# Reshaping a helical minibinder against S23 ribosomal protein

The target is S23 ribosomal protein from Cyanobacteriota.

Target sequence: MSYREQFIWKNRIALAIQCYQLTEHFPKSELYGLTSQIRSSCVSVPSNIAEGYGRKTKTEYIQFLHIALGSLRELDTQLIIAKEVKLANQELFIPVMGEVDRLQGILVSTLQKMKT

Starting binder sequence, a minibinder: DKEKAEKEAAKRQNKNIFEILDEAGEDPEKLKDPEHLKKLFKKYKISEKQQKSFTKALKAVLGQ

Predicted structure:
């Protein structure tokens, strides 16, 4: 497996772990609100990347990376809202939101390279 | 002061996640093995609270 594939694997799983750990700090009133939404979005990222790895064509792989990128953008919005309404200590959001940004950048770079 | 302590705790928590994933490598089956995961949690001194959320996230991502 390439270094890029290893990096994507590690970071997509780390993001999900970070999101679950972050949302454990949210009040129970959010269990079916932002907690549920954030957990759904963060799991969708690694699931679509794994689905893409199982595909035999470049076109199919690109499609799943775009879906994963959409899930990351949705997650970013949910984290911004959760942080703004102070569902947890502000410092707890920093590494999670940083990881979203990093993974977005890697997926965009990967998609750009696959255009050639 | 309090803000600095929370920032450092979050930074250490993030580092522990990546260290565990680095040690597991690219073999997700190691992360599915409860005994292997317990060894990792002990090695990196992961609290019981953090172990529960970590395990829950892994089950969701890896399709336990």
């Amino acid at each position: 497996m390439s270094y890029r594939e290893q990096f994507i694997w590690k970071n997509r799983i780390a993001l999900a772990i970070q999101c679950y750990q972050l949302t454990e700090h949210f009040p129970k009133s959010e269990l079916y609100g932002l907690t549920s939404q954030i957990r759904s979005s963060c799991v969708s990222v690694p699931s679509n990347i794994a689905e893409g790895y199982g595909r035999k064509t470049k076109t199919e792989y690109i499609q799943f990376l775009h879906i994963a990128l959409g899930s990351l953008r949705e997650l970013d919005t949910q984290l911004i809202i959760a942080k703004e309404v102070k569902l947890a200590n502000q410092e707890l959001f920093i590494p999670v939101m940083g990881e979203v940004d990093r993974l977005q950048g890697i997926l965009v770079s990967t998609l750009q390279k696959m255009k050639t | 002061d309090k803000e600095k302590a929370e920032k450092e705790a979050a930074k250490r928590q993030n580092k522990n996640i990546f260290e565990i994933l680095d040690e597991a490598g690219e073999d997700p089956e190691k992360l599915k093995d409860p005994e292997h995961l317990k060894k990792l949690f002990k090695k990196y001194k992961i609290s019981e609270k953090q172990q529960k959320s970590f395990t829950k996230a892994l089950k969701a991502v890896l399709g336990q």

Every structure here is predicted, and each effect is inferred by comparing a model's scores for the interface; nothing was measured.

## Glutamate in place of Phe18, isoleucine in place of Phe54

This double mutant changes helix 1 and helix 4 of the binder. The modelled interaction gets weaker, and the starting design stays the running best. Phe18 lies against the target's Lys10, Asn11 and Ala14, while Glu18 finds no steady partner there. Ile54 still touches the target's Ile17, as Phe54 does. Further away, Asn14 loses Pro95, Ile17 loses Gln18, and the backbone of Gln50 loses its hydrogen bond to Gln21. Lost bulk at both sites may contribute, but the pair cannot show which mutation matters more.

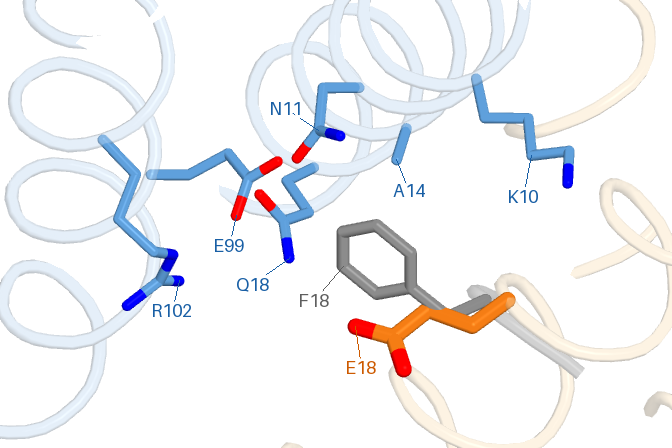
Glutamate in place of the binder's Phe18, near target residues Lys10, Asn11 and Ala14; the old side chain is gray, the new one orange and the target's residues blue. Each close-up shows one of several predicted models, with close polar atoms joined by dashes; some don't hold up in repeat predictions, and the text doesn't count them.

## Leucine in place of Phe54

Here Phe54, on helix 4, changes alone. Predicted binding is reduced, so phenylalanine stays. Leu54 keeps the contact with the target's Ile17, and nearby leucines even gain some: Leu21 reaches Trp9 and Leu58 reaches Ile17. Against that, Lys7 loses Glu91, and Gln13 loses both its hydrogen bond to Gln21 and its packing there. A plausible reason is that leucine is smaller than phenylalanine and lacks its flat aromatic ring, so it fills this greasy site less well.

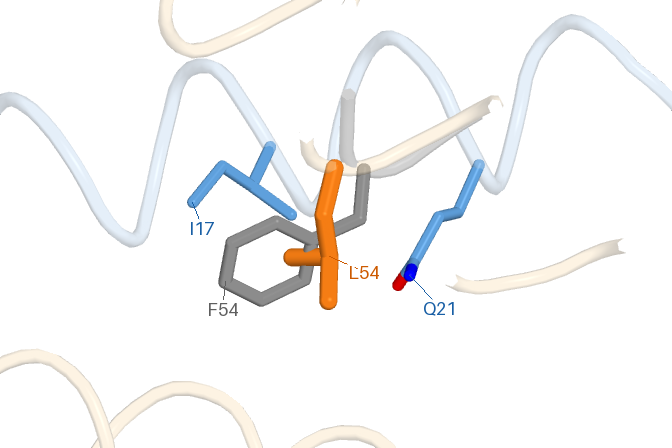
Leucine in place of the binder's Phe54, with the target's Ile17 and Gln21.

## Lysine in place of Glu3, lysine in place of Ile17

Both mutations put a positive charge on helix 1. The modelled interaction gets much weaker, and the running best is unchanged. In that design Glu3 sits close to the target's Glu91, an unfavorable pairing of like charges, while Ile17 nestles against Ala14, Ile17 and Gln18. The mutant no longer settles into a trustworthy predicted pose, so its new contacts cannot be read. Placing a charge in the largely greasy surroundings of Ile17 is a likely cause, though the pair does not prove it.

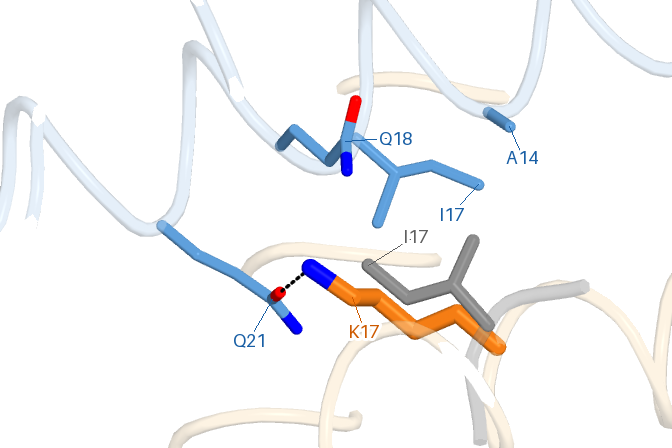
Lysine in place of the binder's Ile17, with the target's Ala14, Ile17, Gln18 and Gln21.

## Lysine in place of Glu3, asparagine in place of Gln13

This mutant again alters position 3, now together with a shortened side chain further along helix 1. Predicted binding is improved, and both mutations are carried forward. Lys3 makes only light contact with the target's Asn89 and Glu91, but the clash of like charges beside Glu91 is gone. Asn13 keeps the hydrogen bond to Gln21 and gives up the packing that Gln13 had there; Ile17 also loses Gln18. Relief of the repulsion at Glu91 may account for the gain, although the share due to Asn13 is unknown.

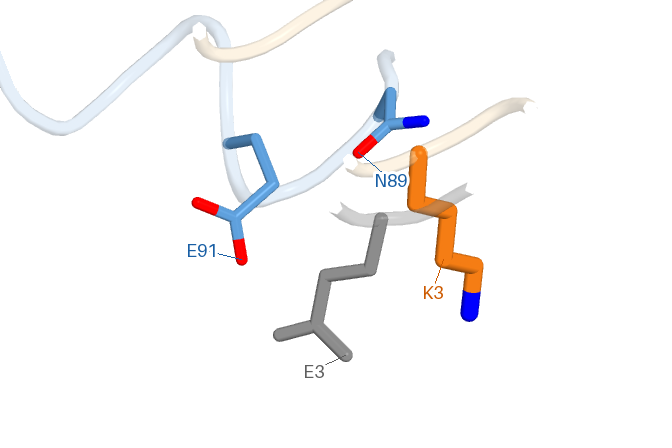
Lysine in place of the binder's Glu3, beside the target's Asn89 and Glu91.

## Glutamate in place of Pro28

Pro28 sits on helix 2, against the target's Trp9. With glutamate there, the modelled interaction gets stronger, and the mutation joins the running best. Glu28 still lies on Trp9, and adds a hydrogen bond to it and a salt bridge with Arg12. Neighboring Glu26 also gains contacts with Met1 and Trp9. There are losses: Glu6 leaves Asn89, Lys56 loses its salt bridge with Glu24, and Val61 leaves Ile13. The gain probably reflects the new negative charge meeting the positive charge of Arg12, which proline cannot do.

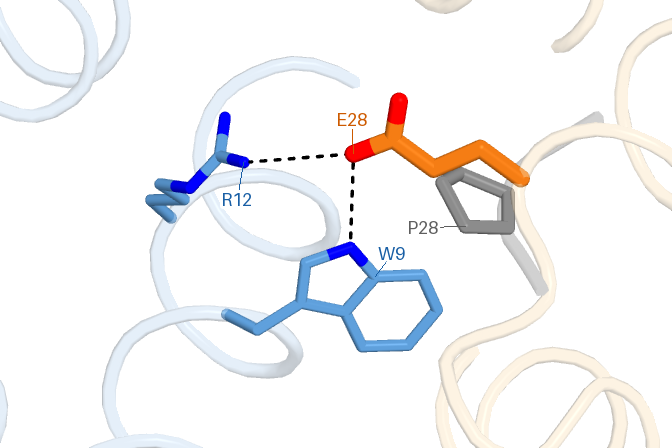
Glutamate in place of the binder's Pro28, with the target's Trp9 and Arg12.

## Glutamine in place of Ala10, isoleucine in place of Ser53

One mutation lengthens a side chain on helix 1, the other adds greasy bulk on helix 4. Predicted binding is improved, and both are kept. Ala10 only grazes the target's Leu92, whereas the side chain of Gln10 hydrogen-bonds to the backbone of Leu92 and packs against Leu92 and Pro95. Ile53 keeps Ser53's contacts with Tyr20 and Gln21 and adds Glu24. Elsewhere, Asn14 gains packing on Gln18, and the backbone of Val61 gains a hydrogen bond to Arg12. Gln50 now bonds to Gln21 through its side chain instead of its backbone, while Asn13 loses its bond to Gln21. Larger side chains reaching more of the target are a reasonable explanation, with the credit undivided.

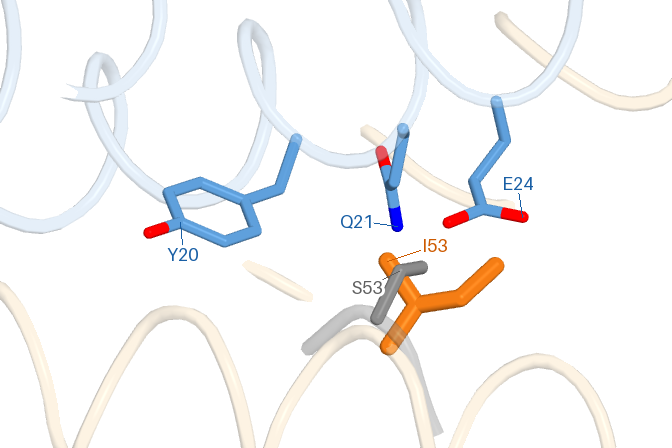
Isoleucine in place of the binder's Ser53, with the target's Tyr20, Gln21 and Glu24.

## Asparagine in place of Glu26, glutamate in place of Ala60

These mutations fall in a loop and on helix 4. Predicted binding is essentially unchanged, so the running best stays as it is. Asn26 touches the same target residues as Glu26: Met1, Gln6 and Trp9. Glu60 keeps Val43 but loses Tyr20. Val61 gives up its backbone hydrogen bond to Arg12 and its contacts with Ile13 and Ala16, gaining Pro46, while Leu21 gains Trp9. The preserved contacts at position 26 suggest that its negative charge is not essential, though one mutation could be masking the other.

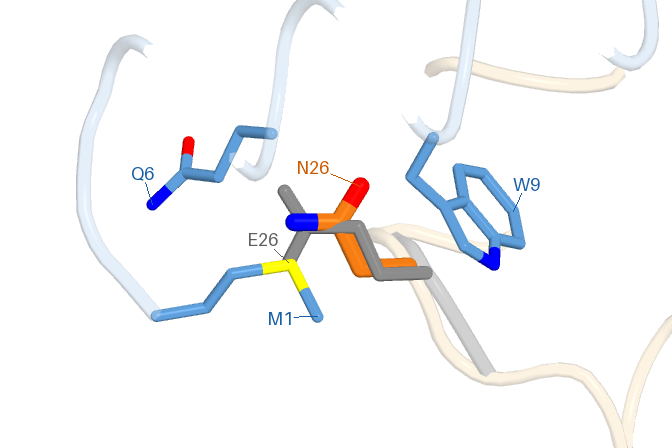
Asparagine in place of the binder's Glu26, with the target's Met1, Gln6 and Trp9.

## Methionine in place of Gln50, leucine in place of Ala57

Both mutations lie on helix 4 and make it greasier. The modelled interaction gets much weaker, and neither is kept. In the running best, Gln50 hydrogen-bonds to the target's Gln21, and Ala57 fits against Ile17 and Tyr20. The mutant has no reliable predicted pose, so what replaces those contacts is unknown. Leucine may be too bulky where small alanine sits close to the target, and methionine cannot offer the same side-chain hydrogen bond as glutamine; the pair leaves both possibilities open.

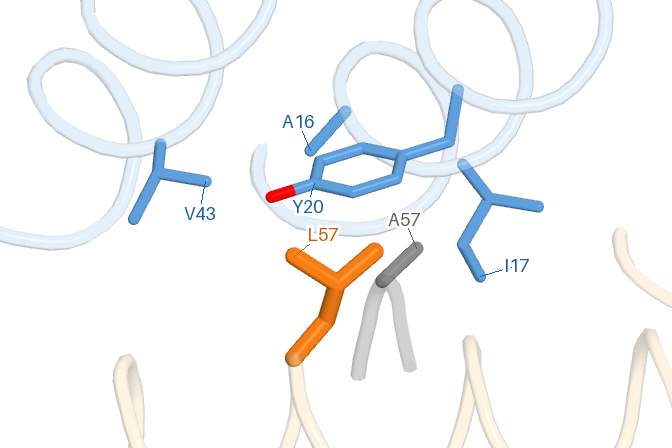
Leucine in place of the binder's Ala57, with the target's Ala16, Ile17, Tyr20 and Val43.

## Arginine in place of Glu26, valine in place of Ile53

This mutant reverses the charge in the loop and trims a side chain on helix 4. Predicted binding is reduced, and the running best stands. Yet Arg26 still meets Met1, Gln6 and Trp9, and Val53 still meets Tyr20, Gln21 and Glu24. Asn13 regains its hydrogen bond to Gln21, and Phe18 gains Glu99. At the far end of helix 1, Lys3 loses its backbone hydrogen bond to Asn89 and its packing there, and Glu6 loses His25. The contacts at the mutated sites do not explain the result; those distant losses may play a part.

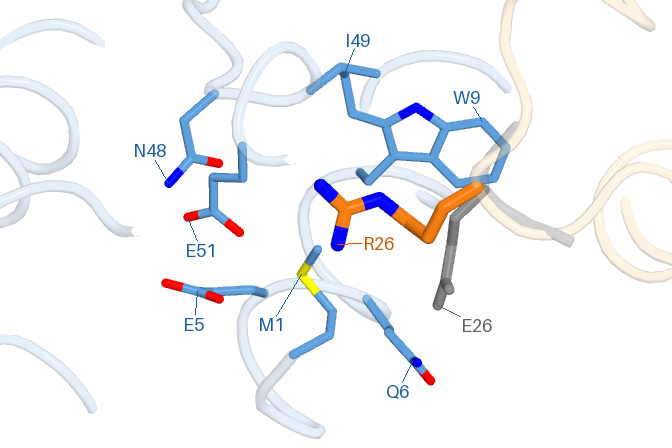
Arginine in place of the binder's Glu26, with the target's Met1, Gln6 and Trp9 among the residues drawn.

## Asparagine in place of Leu58

Leu58 sits on helix 4, against the target's Ile17. With asparagine the modelled interaction gets much weaker, and leucine is retained. Asn58 leaves Ile17 and only skims Ile13. The effects spread: Phe18 loses Lys10, and Glu28 loses both its hydrogen bond to Trp9 and its packing there, while Val61 gains Pro46. The likely reason is polarity, since asparagine is poorly matched to the greasy isoleucines that leucine suits.

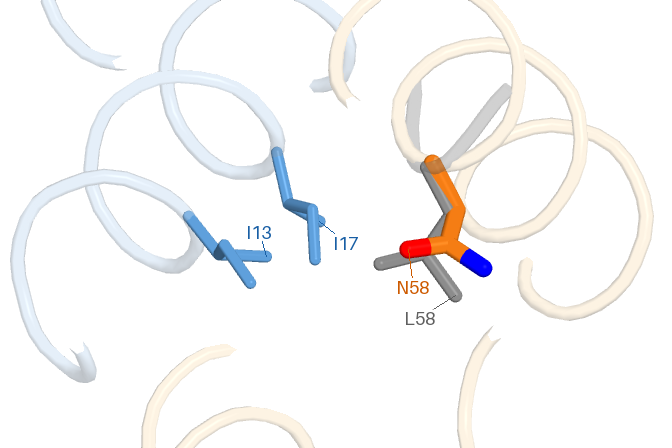
Asparagine in place of the binder's Leu58, with the target's Ile13 and Ile17.

## Valine in place of Leu31

On helix 2, Leu31 rests against the target's Trp9. Predicted binding is much reduced by valine, which is not adopted. Val31 still touches Trp9, and Asn13 gains a hydrogen bond to Gln21, but Glu6 loses His25 and Leu58 loses Ile17. Valine is shorter and may cover the broad tryptophan less fully, though the contacts alone do not explain so large a drop.

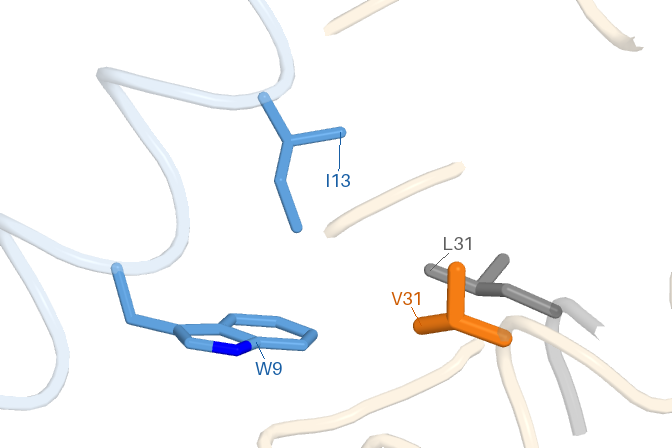
Valine in place of the binder's Leu31, with the target's Trp9 and Ile13.

## Alanine in place of Glu6, leucine in place of Phe54

The mutations are on helix 1 and helix 4. The modelled interaction gets much weaker, leaving the running best in place. Glu6 packs against the target's His25 and Leu92; Ala6 has no steady contact. Leu54 stays on Ile17. Lys3 also loses its backbone hydrogen bond to Asn89 and its packing there, and Gln10 loses its bond to the backbone of Leu92. Asp22 gains packing on Lys10, and Val61 gains Pro46. Alanine is probably too short to reach what Glu6 reaches, while Leu54, already unfavorable alone, may add to the loss.

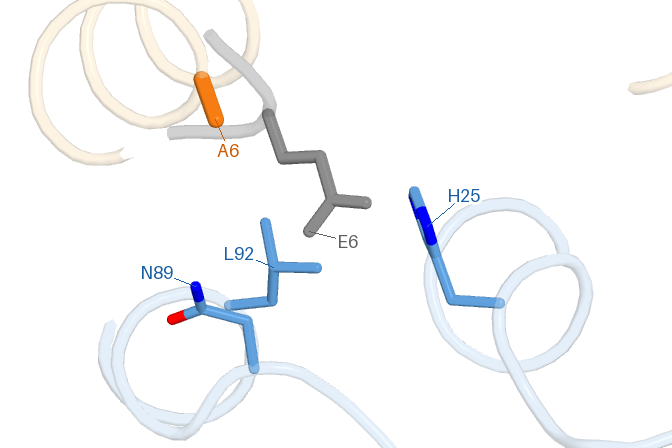
Alanine in place of the binder's Glu6, with the target's His25, Asn89 and Leu92.

## Glutamate in place of Ile17, glutamate in place of Asp22

Both mutations place glutamate on helix 1. Predicted binding is much reduced, and neither is carried forward. In the running best, Ile17 packs against the target's Ala14 and Ile17, and Asp22 forms a salt bridge with Lys10. The mutant yields no dependable pose, so the fate of these contacts is unclear. Glutamate at position 22 keeps the negative charge, so the charge newly set among greasy neighbors at position 17 is the likelier problem, as it may be for lysine there.

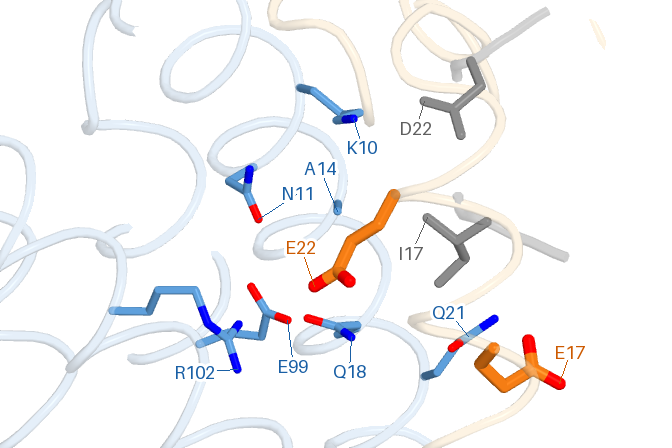
Glutamate in place of the binder's Ile17 and Asp22, laid onto the earlier design's pose, with Lys10, Ala14 and Gln18 among the target residues drawn.

## Leucine in place of Lys3, alanine in place of Glu6

This mutant strips charge from the start of helix 1. The modelled interaction gets weaker, and both original residues stay. Lys3 has a backbone hydrogen bond to the target's Asn89 and packs on it; Leu3 merely brushes Glu91. Ala6 again lacks steady contact, losing His25 and Leu92. Leucine cannot offer a positive charge near Glu91, and alanine is short, so either change may contribute.

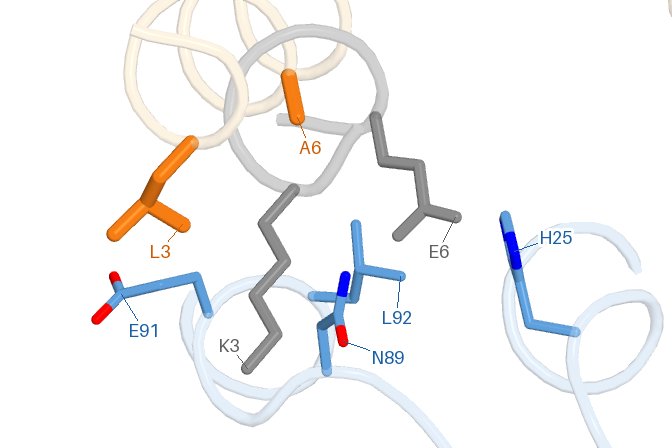
Leucine in place of the binder's Lys3 and alanine in place of Glu6, with the target's His25, Asn89, Glu91 and Leu92.

## Phenylalanine in place of Leu21

Leu21, on helix 1, packs against the target's Lys10, Ile13 and Ala14. Predicted binding is much reduced by phenylalanine, and leucine remains. No trustworthy pose emerges, so the new contacts cannot be described. Phenylalanine is greasy too, which points to size and shape: the larger ring may not fit where leucine does.

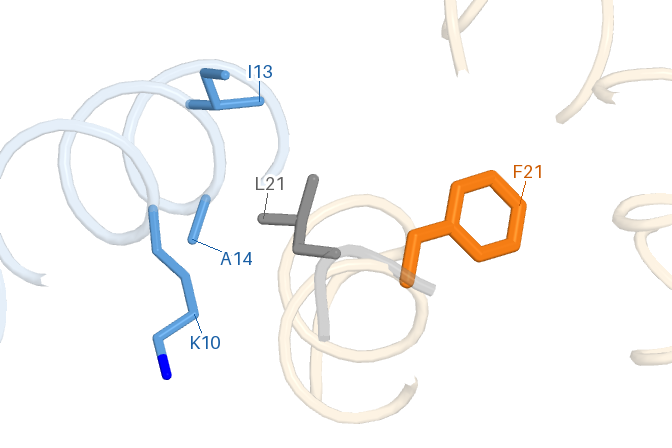
Phenylalanine in place of the binder's Leu21, laid onto the earlier design's pose, with the target's Lys10, Ile13 and Ala14.

## Methionine in place of Leu58

Position 58 on helix 4 now receives another greasy side chain. The modelled interaction gets much weaker, so leucine stays. Met58 touches the target's Ile13 as well as Ile17, and Val61 gains Pro46. However, Glu6 loses His25 and Leu92, and Glu26 loses Gln6. The local contacts do not explain the drop; methionine's more flexible, unbranched chain may simply suit the site less well.

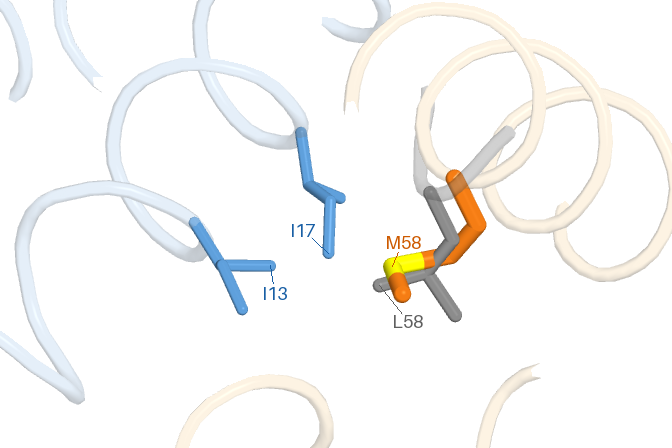
Methionine in place of the binder's Leu58, with the target's Ile13 and Ile17.

## Glutamine in place of Phe18, asparagine in place of Glu26

One mutation makes helix 1 more polar; the other removes a charge from the loop. Predicted binding is about the same, and the running best is not replaced. Gln18 has only faint contact with the target's Lys10 and Ala14, where Phe18 packs. Asn26 gains a hydrogen bond to Gln6 and still packs on it, but leaves Met1 and Trp9. Glu28 loses its salt bridge with Arg12. The new hydrogen bond may offset some of these losses.

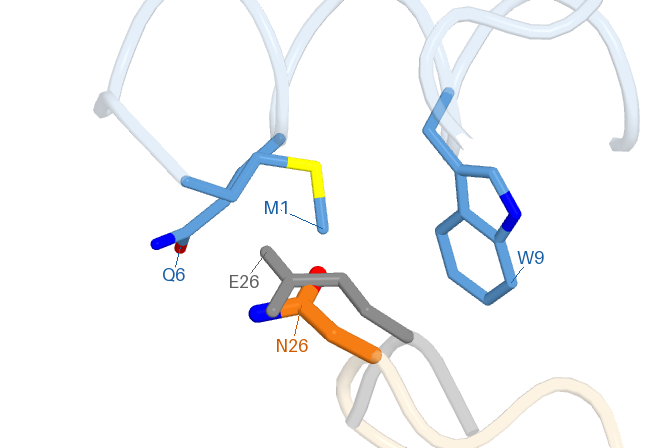
Asparagine in place of the binder's Glu26, with the target's Met1, Gln6 and Trp9.

## Glutamate in place of Gln10

Glutamate is close to glutamine in size but carries a negative charge. At this helix 1 position it leaves predicted binding much reduced, and Gln10 stays. The side-chain hydrogen bond to the backbone of Leu92 disappears, as does the packing on Leu92 and Pro95; Glu10 only grazes His25. Glu6 also loses His25 and Leu92, and Val61 trades its backbone hydrogen bond to Arg12 for contact with Pro46. The added charge is the probable cause, since a neutral amide is easier to bury against Leu92 and Pro95.

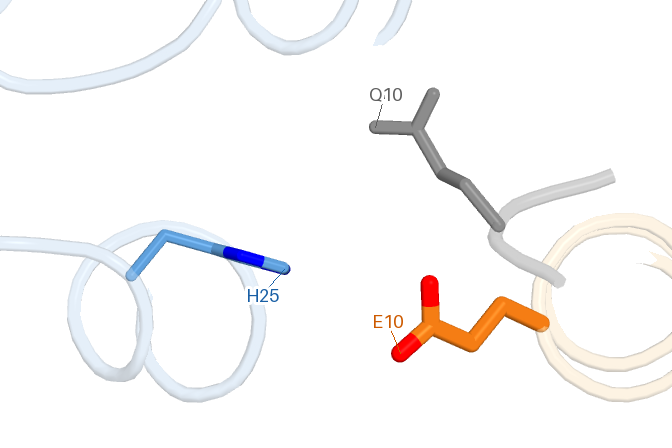
Glutamate in place of the binder's Gln10, with the target's His25 and the old binder laid onto the new pose.

## The final design

The overall best is the design that combines Lys3, Gln10, Asn13, Glu28 and Ile53. Its modelled interaction is much stronger than that of the starting design, and its predicted interface is confident.

Final binder sequence: DKKKAEKEAQKRNNKNIFEILDEAGEDEEKLKDPEHLKKLFKKYKISEKQQKIFTKALKAVLGQ

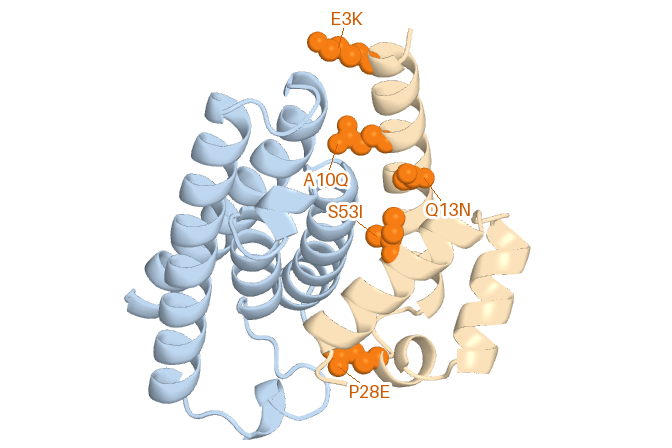
The whole final complex, with the target pale blue, the binder pale orange and the side chains that differ from the starting design shown as orange spheres.

## What this target wants from a binder

The predictions favor a greasy core with closely fitted shapes. Leucine is preferred at position 58 over asparagine and methionine, at 31 over valine, and at 21 over phenylalanine. Phenylalanine is preferred at 54: leucine is weaker alone, and isoleucine is weaker within a pair. These residues meet the target's Trp9, Ile13, Ala14 and Ile17, where small changes of shape can be costly even when contacts persist. Ile17 of the binder belongs to the same core, and both charged replacements fail there, though each was tested in a pair. Ala57 probably needs to stay small, with the same caution.

Around this core, polar groups work best when matched to a partner. Glutamate at 28 suits Trp9 and Arg12, as a single mutation shows. Neutral glutamine at 10 suits the backbone of Leu92, and glutamate there should be avoided. Lysine at 3 is favored near Glu91, and Glu6 seems worth keeping beside His25 and Leu92, but both lessons rest on paired mutations. So does the preference for isoleucine at 53, against Tyr20, Gln21 and Glu24.

Other positions look more forgiving. Asparagine at 26, glutamine at 18 and glutamate at 60 all appear in pairs that leave predicted binding about level, whereas arginine at 26 and glutamate at 18 appear in weaker ones. The roles of Asn13, Asp22 and Gln50 remain unresolved, because no mutant isolates them.